User: The target is the Activator of Hsp90 ATPase homolog 1-like protein from Tropicimonas: MPATLTIVRKSVVVPIAPDAAFALFTEGLQTWWPVETHSMSASEGKLPLALDMEPRLGGRIRETRHDGEPMEWATLTAWEPGRRLTLDWYVGRHPSQSTELDVRFEATPEGGTDVGLEHTGFERLGPAGEASAVNYDEGWDLVLGERFTRACAGR

The starting minibinder is: MREKAWHLFMKLAIEHLGMFPNREFLQEPYRELFEELAEEYKKTGDEEKVRELFKKRSEEILR

This is the structural model for those sequences.
Amino acid sequence: MPATLTIVRKSVVVPIAPDAAFALFTEGLQTWWPVETHSMSASEGKLPLALDMEPRLGGRIRETRHDGEPMEWATLTAWEPGRRLTLDWYVGRHPSQSTELDVRFEATPEGGTDVGLEHTGFERLGPAGEASAVNYDEGWDLVLGERFTRACAGR
Amino acid sequence: MREKAWHLFMKLAIEHLGMFPNREFLQEPYRELFEELAEEYKKTGDEEKVRELFKKRSEEILR
């Protein structure tokens, strides 16, 4: 079957304001990301020592693995505090072979935030791209739909 | 052995397939691939044989 350009698109509405949602998504990443199942350390049955995002254009998402070795997941390619970020996403791969995340934070009339996520560029992974997209489609339901949403609601 | 097989599958899937596998929602044919790896690991206890099986089967799947 031919490779299909696939866009993984998710959105959630959370009950905290855009600046707070953005800060939790970025500077609070370690507090909600499911590192016990979705990290390189987890592939060794371990927990990472840290997971963080440098809050700036060109900043990295970095896992400090259970053994102390740093591993980069992504690089920020746009940084608009409180409103939007984009990432080259390459966990487990060389940064030259990345997919793209675009995450937007828009105020709702009720004082919350509509958080929208688009994940694209899977065709760059060659034959594995379609399977990767299907996997991330399911993965973002857990990460964004369940874990991030729960963290926002727990305020 | 089954948990070790899952961790190895996860590592290989992340590194070679661009997948972050979710154990509850693993798509075919990758769910079957994991089961094959788990059985091989149970039979042999040999991580290198499991890695070889992953490489062979994933290449067949992607062909």
């Amino acid at each position: 079957m031919p490779a299909t350009l696939t866009i993984v698109r998710k959105s959630v509405v959370v009950p905290i304001a855009p600046d707070a949602a953005f800060a939790l998504f970025t500077e609070g990443l370690q507090t909600w990301w499911p590192v016990e199942t979705h990290s390189m350390s987890a592939s060794e049955g371990k927990l990472p020592l840290a997971l963080d995002m440098e809050p700036r254009l060109g900043g990295r998402i970095r896992e400090t693995r259970h053994d102390g070795e740093p591993m980069e997941w992504a690089t920020l390619t746009a940084w608009e505090p409180g409103r939007r970020l984009t990432l080259d996403w390459y966990v487990g791969r060389h940064p030259s072979q990345s997919t793209e995340l675009d995450v937007r934070f828009e105020a709702t009339p009720e004082g919350g935030t509509d958080v929208g996520l688009e994940h694209t560029g899977f065709e760059r992974l060659g034959p594995a791209g379609e399977a990767s997209a299907v996997n991330y489609d399911e993965g973002w339901d857990l990460v964004l739909g369940e874990r991030f949403t729960r963290a926002c609601a727990g305020r | 052995m089954r948990e070790k097989a899952w961790h190895l599958f996860m590592k290989l899937a992340i590194e070679h397939l661009g997948m972050f596998p979710n154990r509850e929602f693993l798509q075919e044919p990758y769910r079957e691939l994991f089961e094959e790896l788990a059985e091989e690991y149970k039979k042999t206890g040999d991580e290198e044989k499991v890695r070889e099986l992953f490489k062979k089967r994933s290449e067949e799947i992607l062909r």

Where is the site?

Model: It spans the target's H38 to G45, the loop around V91, and the stretch from P127 to G139, which is mostly helical. The binder faces it mainly with helix 1 and the following loop. All structures and outcomes here are model predictions, and experiments might disagree.

User: The starting binder is the incumbent. Is binding lower or higher after G18->D, N22->S and L62->I?

Model: Much lower, as predicted. In the incumbent, loop residue G18 hydrogen-bonds through its backbone to target S132, L62 in helix 3 rests on target P127 and A128, and N22 has no stable partner. The variant has no reliable pose, so its contacts are unknown.

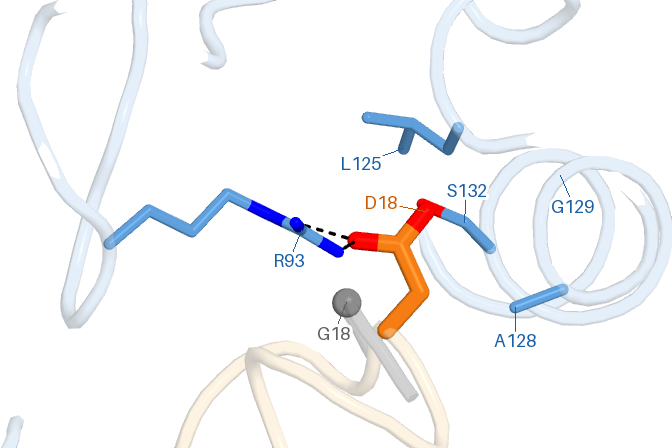
G18->D near target R93 and S132, with old side chains gray, new ones orange and target residues blue. Dashes in these pictures mark polar contacts in a single prediction; the text goes by what most predictions agree on, which may be fewer bonds.

User: Rate H7->F with M10->K: helps, hurts, or neutral?

Model: It hurts predicted binding badly. These helix 1 residues together cover target A42 to G45, and the variant cannot be placed confidently. Lysine may bring charge where methionine supplies nonpolar packing, though either edit could be responsible.

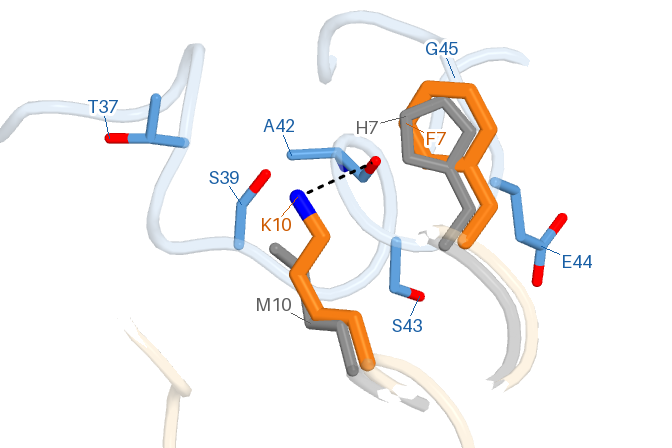
H7->F and M10->K beside target A42, S43, E44 and G45.

User: Would you expect G18->F with P21->H to loosen the hold?

Model: Yes, the predicted hold loosens greatly, with no clear pose. Binder P21 only grazes target N135, but glycine permits unusual backbone angles and proline restricts them, so replacing both may reshape the loop.

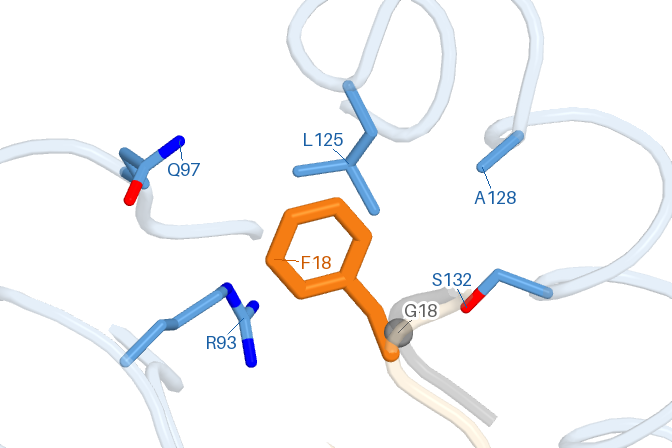
G18->F near target R93, L125 and S132.

User: Is K11->R, F20->Y and Q27->E an upgrade?

Model: No, a large predicted downgrade, without a dependable pose. Binder K11 forms a salt bridge with target E44, F20 lies against target H38, S39 and V91, and Q27 meets target V134. Tyrosine's hydroxyl might not fit there, or glutamate might be repelled by nearby target E138.

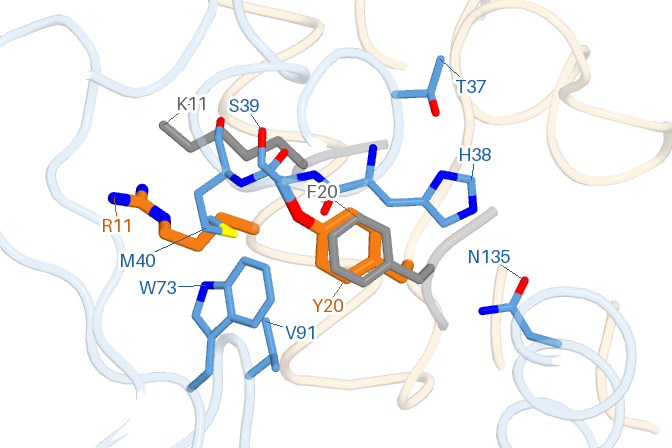
F20->Y and K11->R, with target H38, S39, M40 and V91.

User: Does binding fall or rise with L8->V and I14->F?

Model: It is predicted to fall sharply, leaving the pose uncertain. In helix 1, L8 hardly reaches target S43, while I14 nestles against target M40 and V91. That spot may be particular about shape, and valine also favors helices less than leucine.

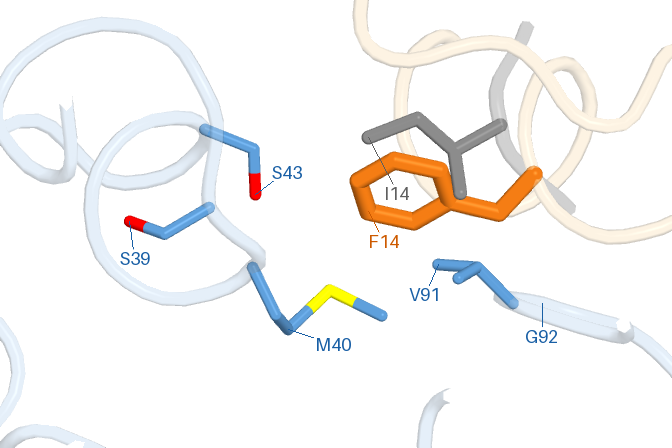
I14->F beside target M40, V91 and G92.

User: How do you rate M10->I, G18->Q and F25->Y?

Model: They hurt heavily in the prediction, and no convincing pose emerges. They alter the binder's packing on target A42 and S43, the glycine bonded to target S132, and the loop ring against target E138. The causes cannot be separated.

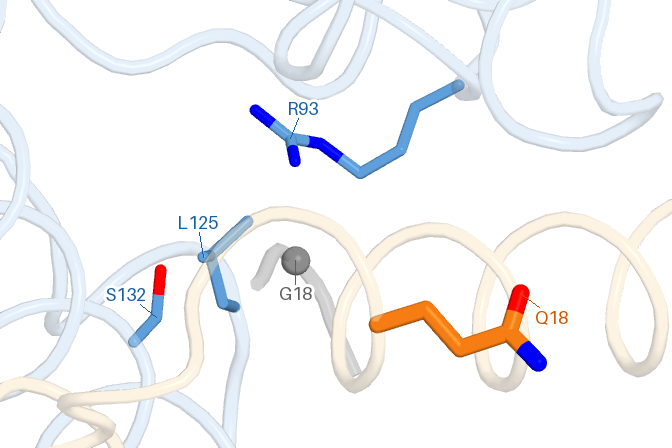
G18->Q overlaid on the incumbent's pose, near target R93, L125 and S132.

User: Should M19->Q with F20->M loosen the hold?

Model: Yes, the modelled hold is far looser, with no settled pose. Binder M19 packs against target A131 and N135, and F20's backbone hydrogen-bonds to that asparagine. A polar chain at 19 and the loss of the ring at 20 may leave the loop poorly anchored.

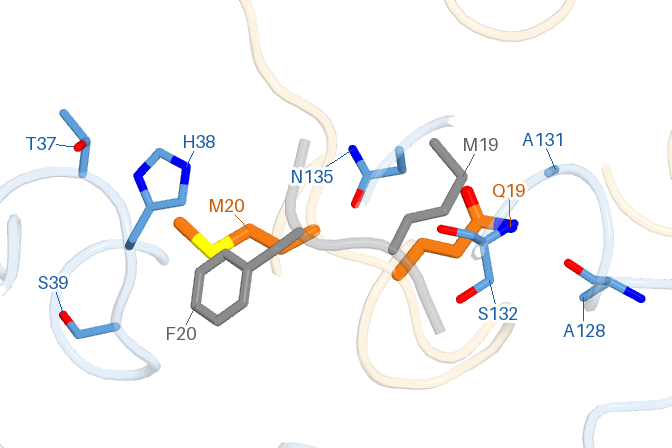
F20->M and M19->Q overlaid on the incumbent's pose, near target H38, A131 and N135.

User: Is F20->E with L62->I an upgrade?

Model: No, a steep computed downgrade, and the placement is unreliable. Glutamate would put a charge where the ring meets target H38, S39 and V91, which is probably costly. The edit facing target P127 and A128 could contribute too.

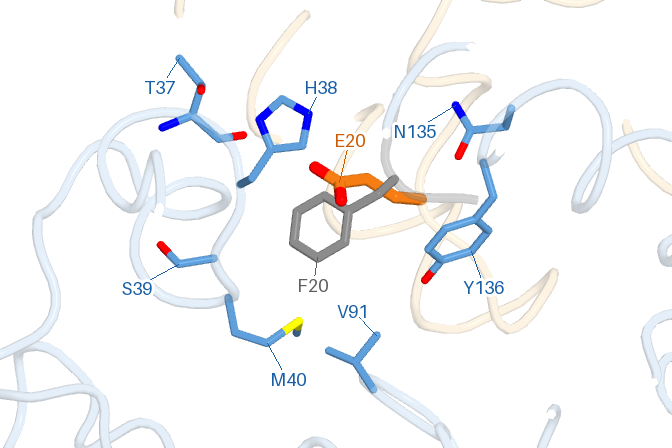
F20->E overlaid on the incumbent's pose, among target H38, S39, V91 and N135.

User: Is binding lower or higher after H7->R and I14->F?

Model: Far lower by prediction, with no trustworthy pose. The incumbent's H7 lies along target S43 to G45. Both designs carrying F14 fare poorly, suggesting that a ring fits badly against target M40 and V91, though neither isolates it.

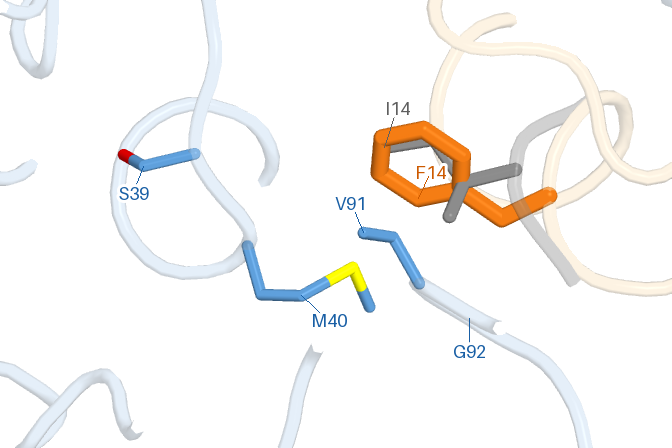
I14->F next to target S39, M40 and V91.

User: Rate E15->D, L17->Y and Q27->W.

Model: Neutral in the prediction, so the incumbent stays. Binder D15, like E15, merely brushes the target. Y17 turns light contact into packing on target A128 and A131 and a backbone hydrogen bond to S132. W27 keeps target V134 and adds M1 and A131.

Binder H16 also gains a backbone bond to target R93, but G18 loses its bond to target S132 and M19 leaves target A131. Gains and losses may cancel.

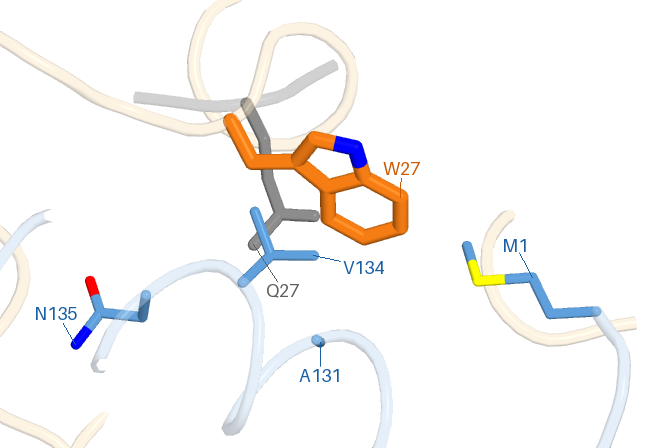
Q27->W against target M1, A131 and V134.

User: Would you expect K11->V with L62->Q to loosen the hold?

Model: Yes, the prediction is much looser, and the binder finds no definite position. Valine cannot form the salt bridge to target E44, and glutamine is a polar partner for nonpolar target P127 and A128. Either may matter.

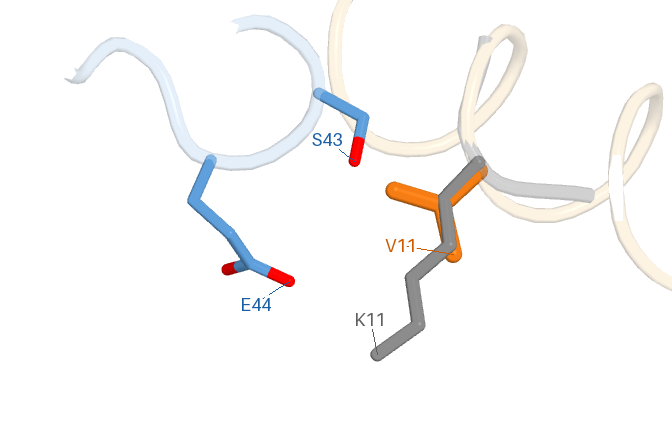
K11->V overlaid on the incumbent's pose, beside target S43 and E44.

User: Is K11->R with G18->R an upgrade?

Model: No, a major predicted downgrade, lacking a credible pose. Arginine at 11 keeps the charge that pairs with target E44, though not lysine's shape. At 18, near target S132, any side chain may crowd the loop.

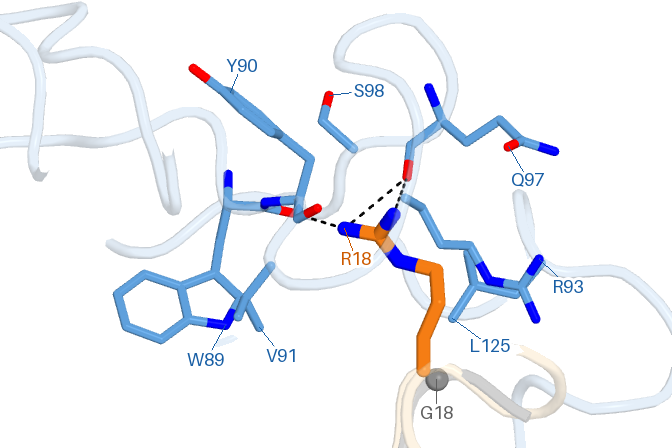
G18->R near target V91, R93 and Q97.

User: Lower or higher after L17->M, G18->M and F25->L?

Model: Predicted binding is much lower, with the pose unresolved. Binder L17 only skims target A128 and S132, and F25 leans on target E138. Suspicion falls on G18, since acidic, basic, polar, aromatic and aliphatic replacements all accompany large drops, always alongside other edits.

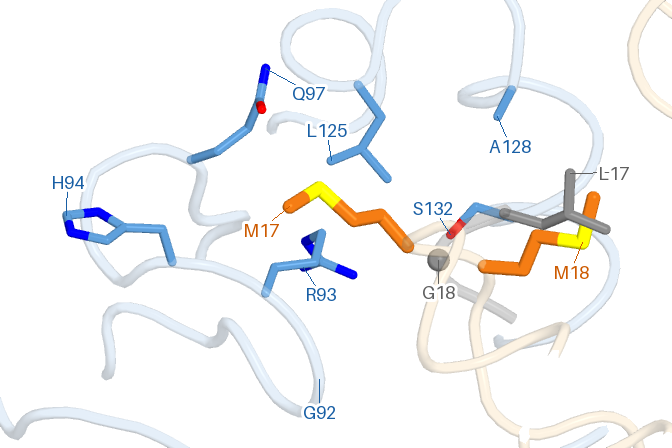
L17->M and G18->M overlaid on the incumbent's pose, near target R93, A128 and S132.

User: Do I14->Q and F20->H help or hurt?

Model: They hurt modelled binding severely, and no firm pose remains. Both original side chains touch target V91, so making them polar plausibly weakens a shared hydrophobic patch.

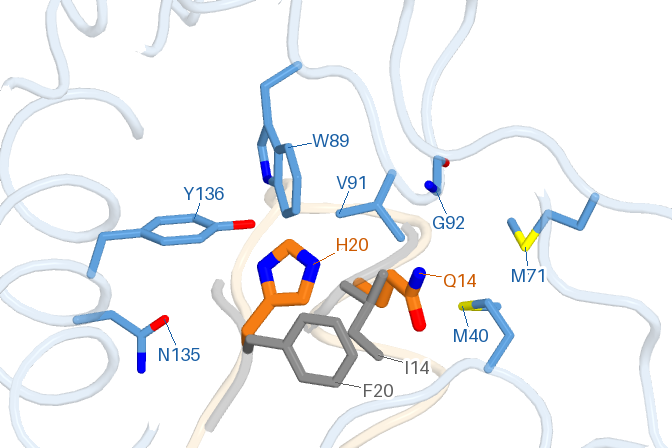
F20->H and I14->Q overlaid on the incumbent's pose, near target M40, V91 and N135.

User: Would you expect M19->V with Q27->K to loosen the hold?

Model: No, the predicted hold tightens, and this design becomes the incumbent. V19 keeps target N135 and trades A131 for S132 and Y136. K27 leaves target V134 for a salt bridge with E138.

The binder's G18 switches its backbone bond from target S132 to Y136, L17 gains one to target R93, E15 packs on target M40, and L62 loses target P127. Compact valine may seat the loop better while lysine complements the acid, but their shares are unknown.

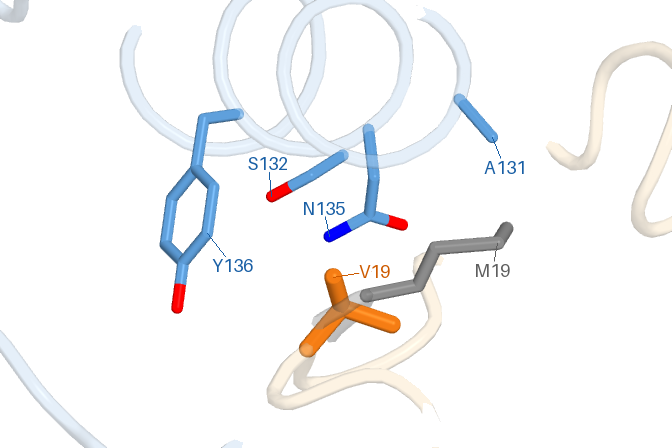
M19->V among target A131, S132, N135 and Y136.

User: Is H7->L, F25->G and R63->I an upgrade on that?

Model: Yes, a predicted upgrade, and the new incumbent carries all these edits forward. L7 touches target S43 and G45 just as H7 does, G25 gives up most of the contact with target E138, and position 63 has no lasting partner either way. These contacts do not explain the gain, though leucine may stabilize helix 1.

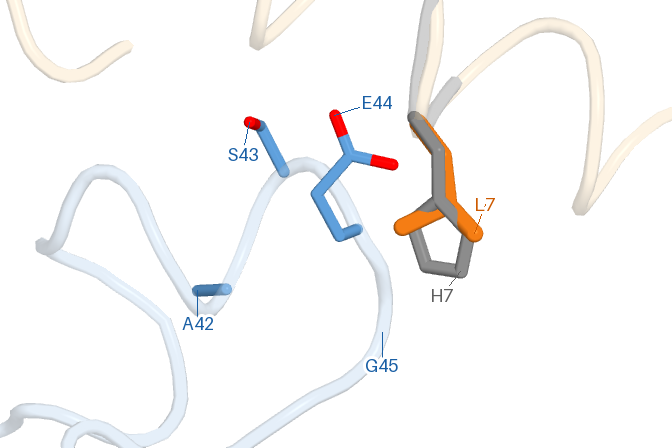
H7->L beside target S43, E44 and G45.

User: Is binding lower or higher after V19->M and N22->F?

Model: Far lower, as computed, so the incumbent stays. M19 keeps target N135 and Y136 but loses S132. In the incumbent, N22 hydrogen-bonds to target H38 and N135, whereas F22 only packs, against target H38, E138, G139 and L142. Binder P29 also loses target A131, and Y30 its packing on target N135. Greasy contact probably cannot replace those hydrogen bonds, though methionine may share the blame.

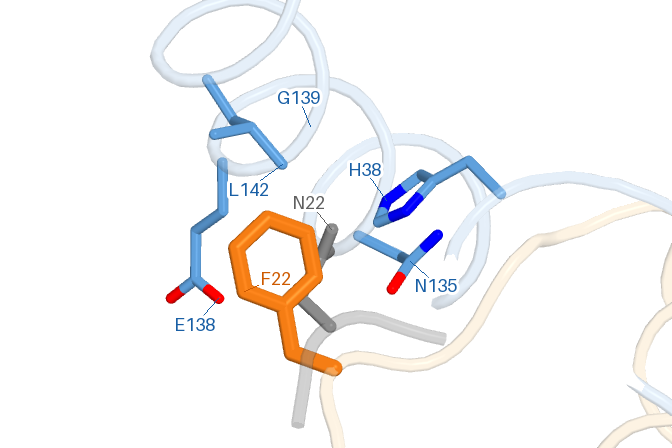
N22->F among target H38, N135, E138 and L142.

User: Which design is best overall?

Model: The incumbent with H7->L, M19->V, F25->G, Q27->K and R63->I, which has a confident pose and is predicted to bind far better than the start: MREKAWLLFMKLAIEHLGVFPNREGLKEPYRELFEELAEEYKKTGDEEKVRELFKKRSEEILI

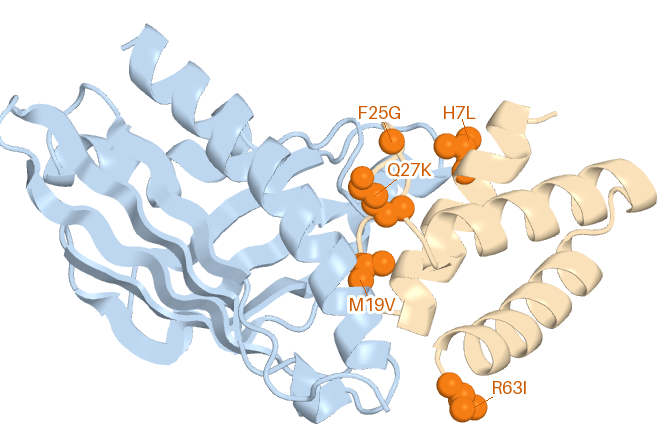
The final complex, with the target pale blue, the binder pale orange and side chains differing from the start as orange spheres.

User: What does this target want from a binder?

Model: The predictions favor a closely fitted loop. That means glycine at 18, its backbone bonded to target Y136, compact valine at 19, phenylalanine at 20 against target W33, H38, S39, W73 and V91, and asparagine at 22 bonding to target H38 and N135.

On helix 1 they favor nonpolar L7, M10 and I14 along target M40 to G45. Lysines at 11 and 27 pair with target E44 and E138, while binder Y30 and L62 hold target A131 and A128.

They disfavor a side chain at 18, replacing F20, and aromatic or polar residues at 14. Every design combines edits, so these preferences remain inferences.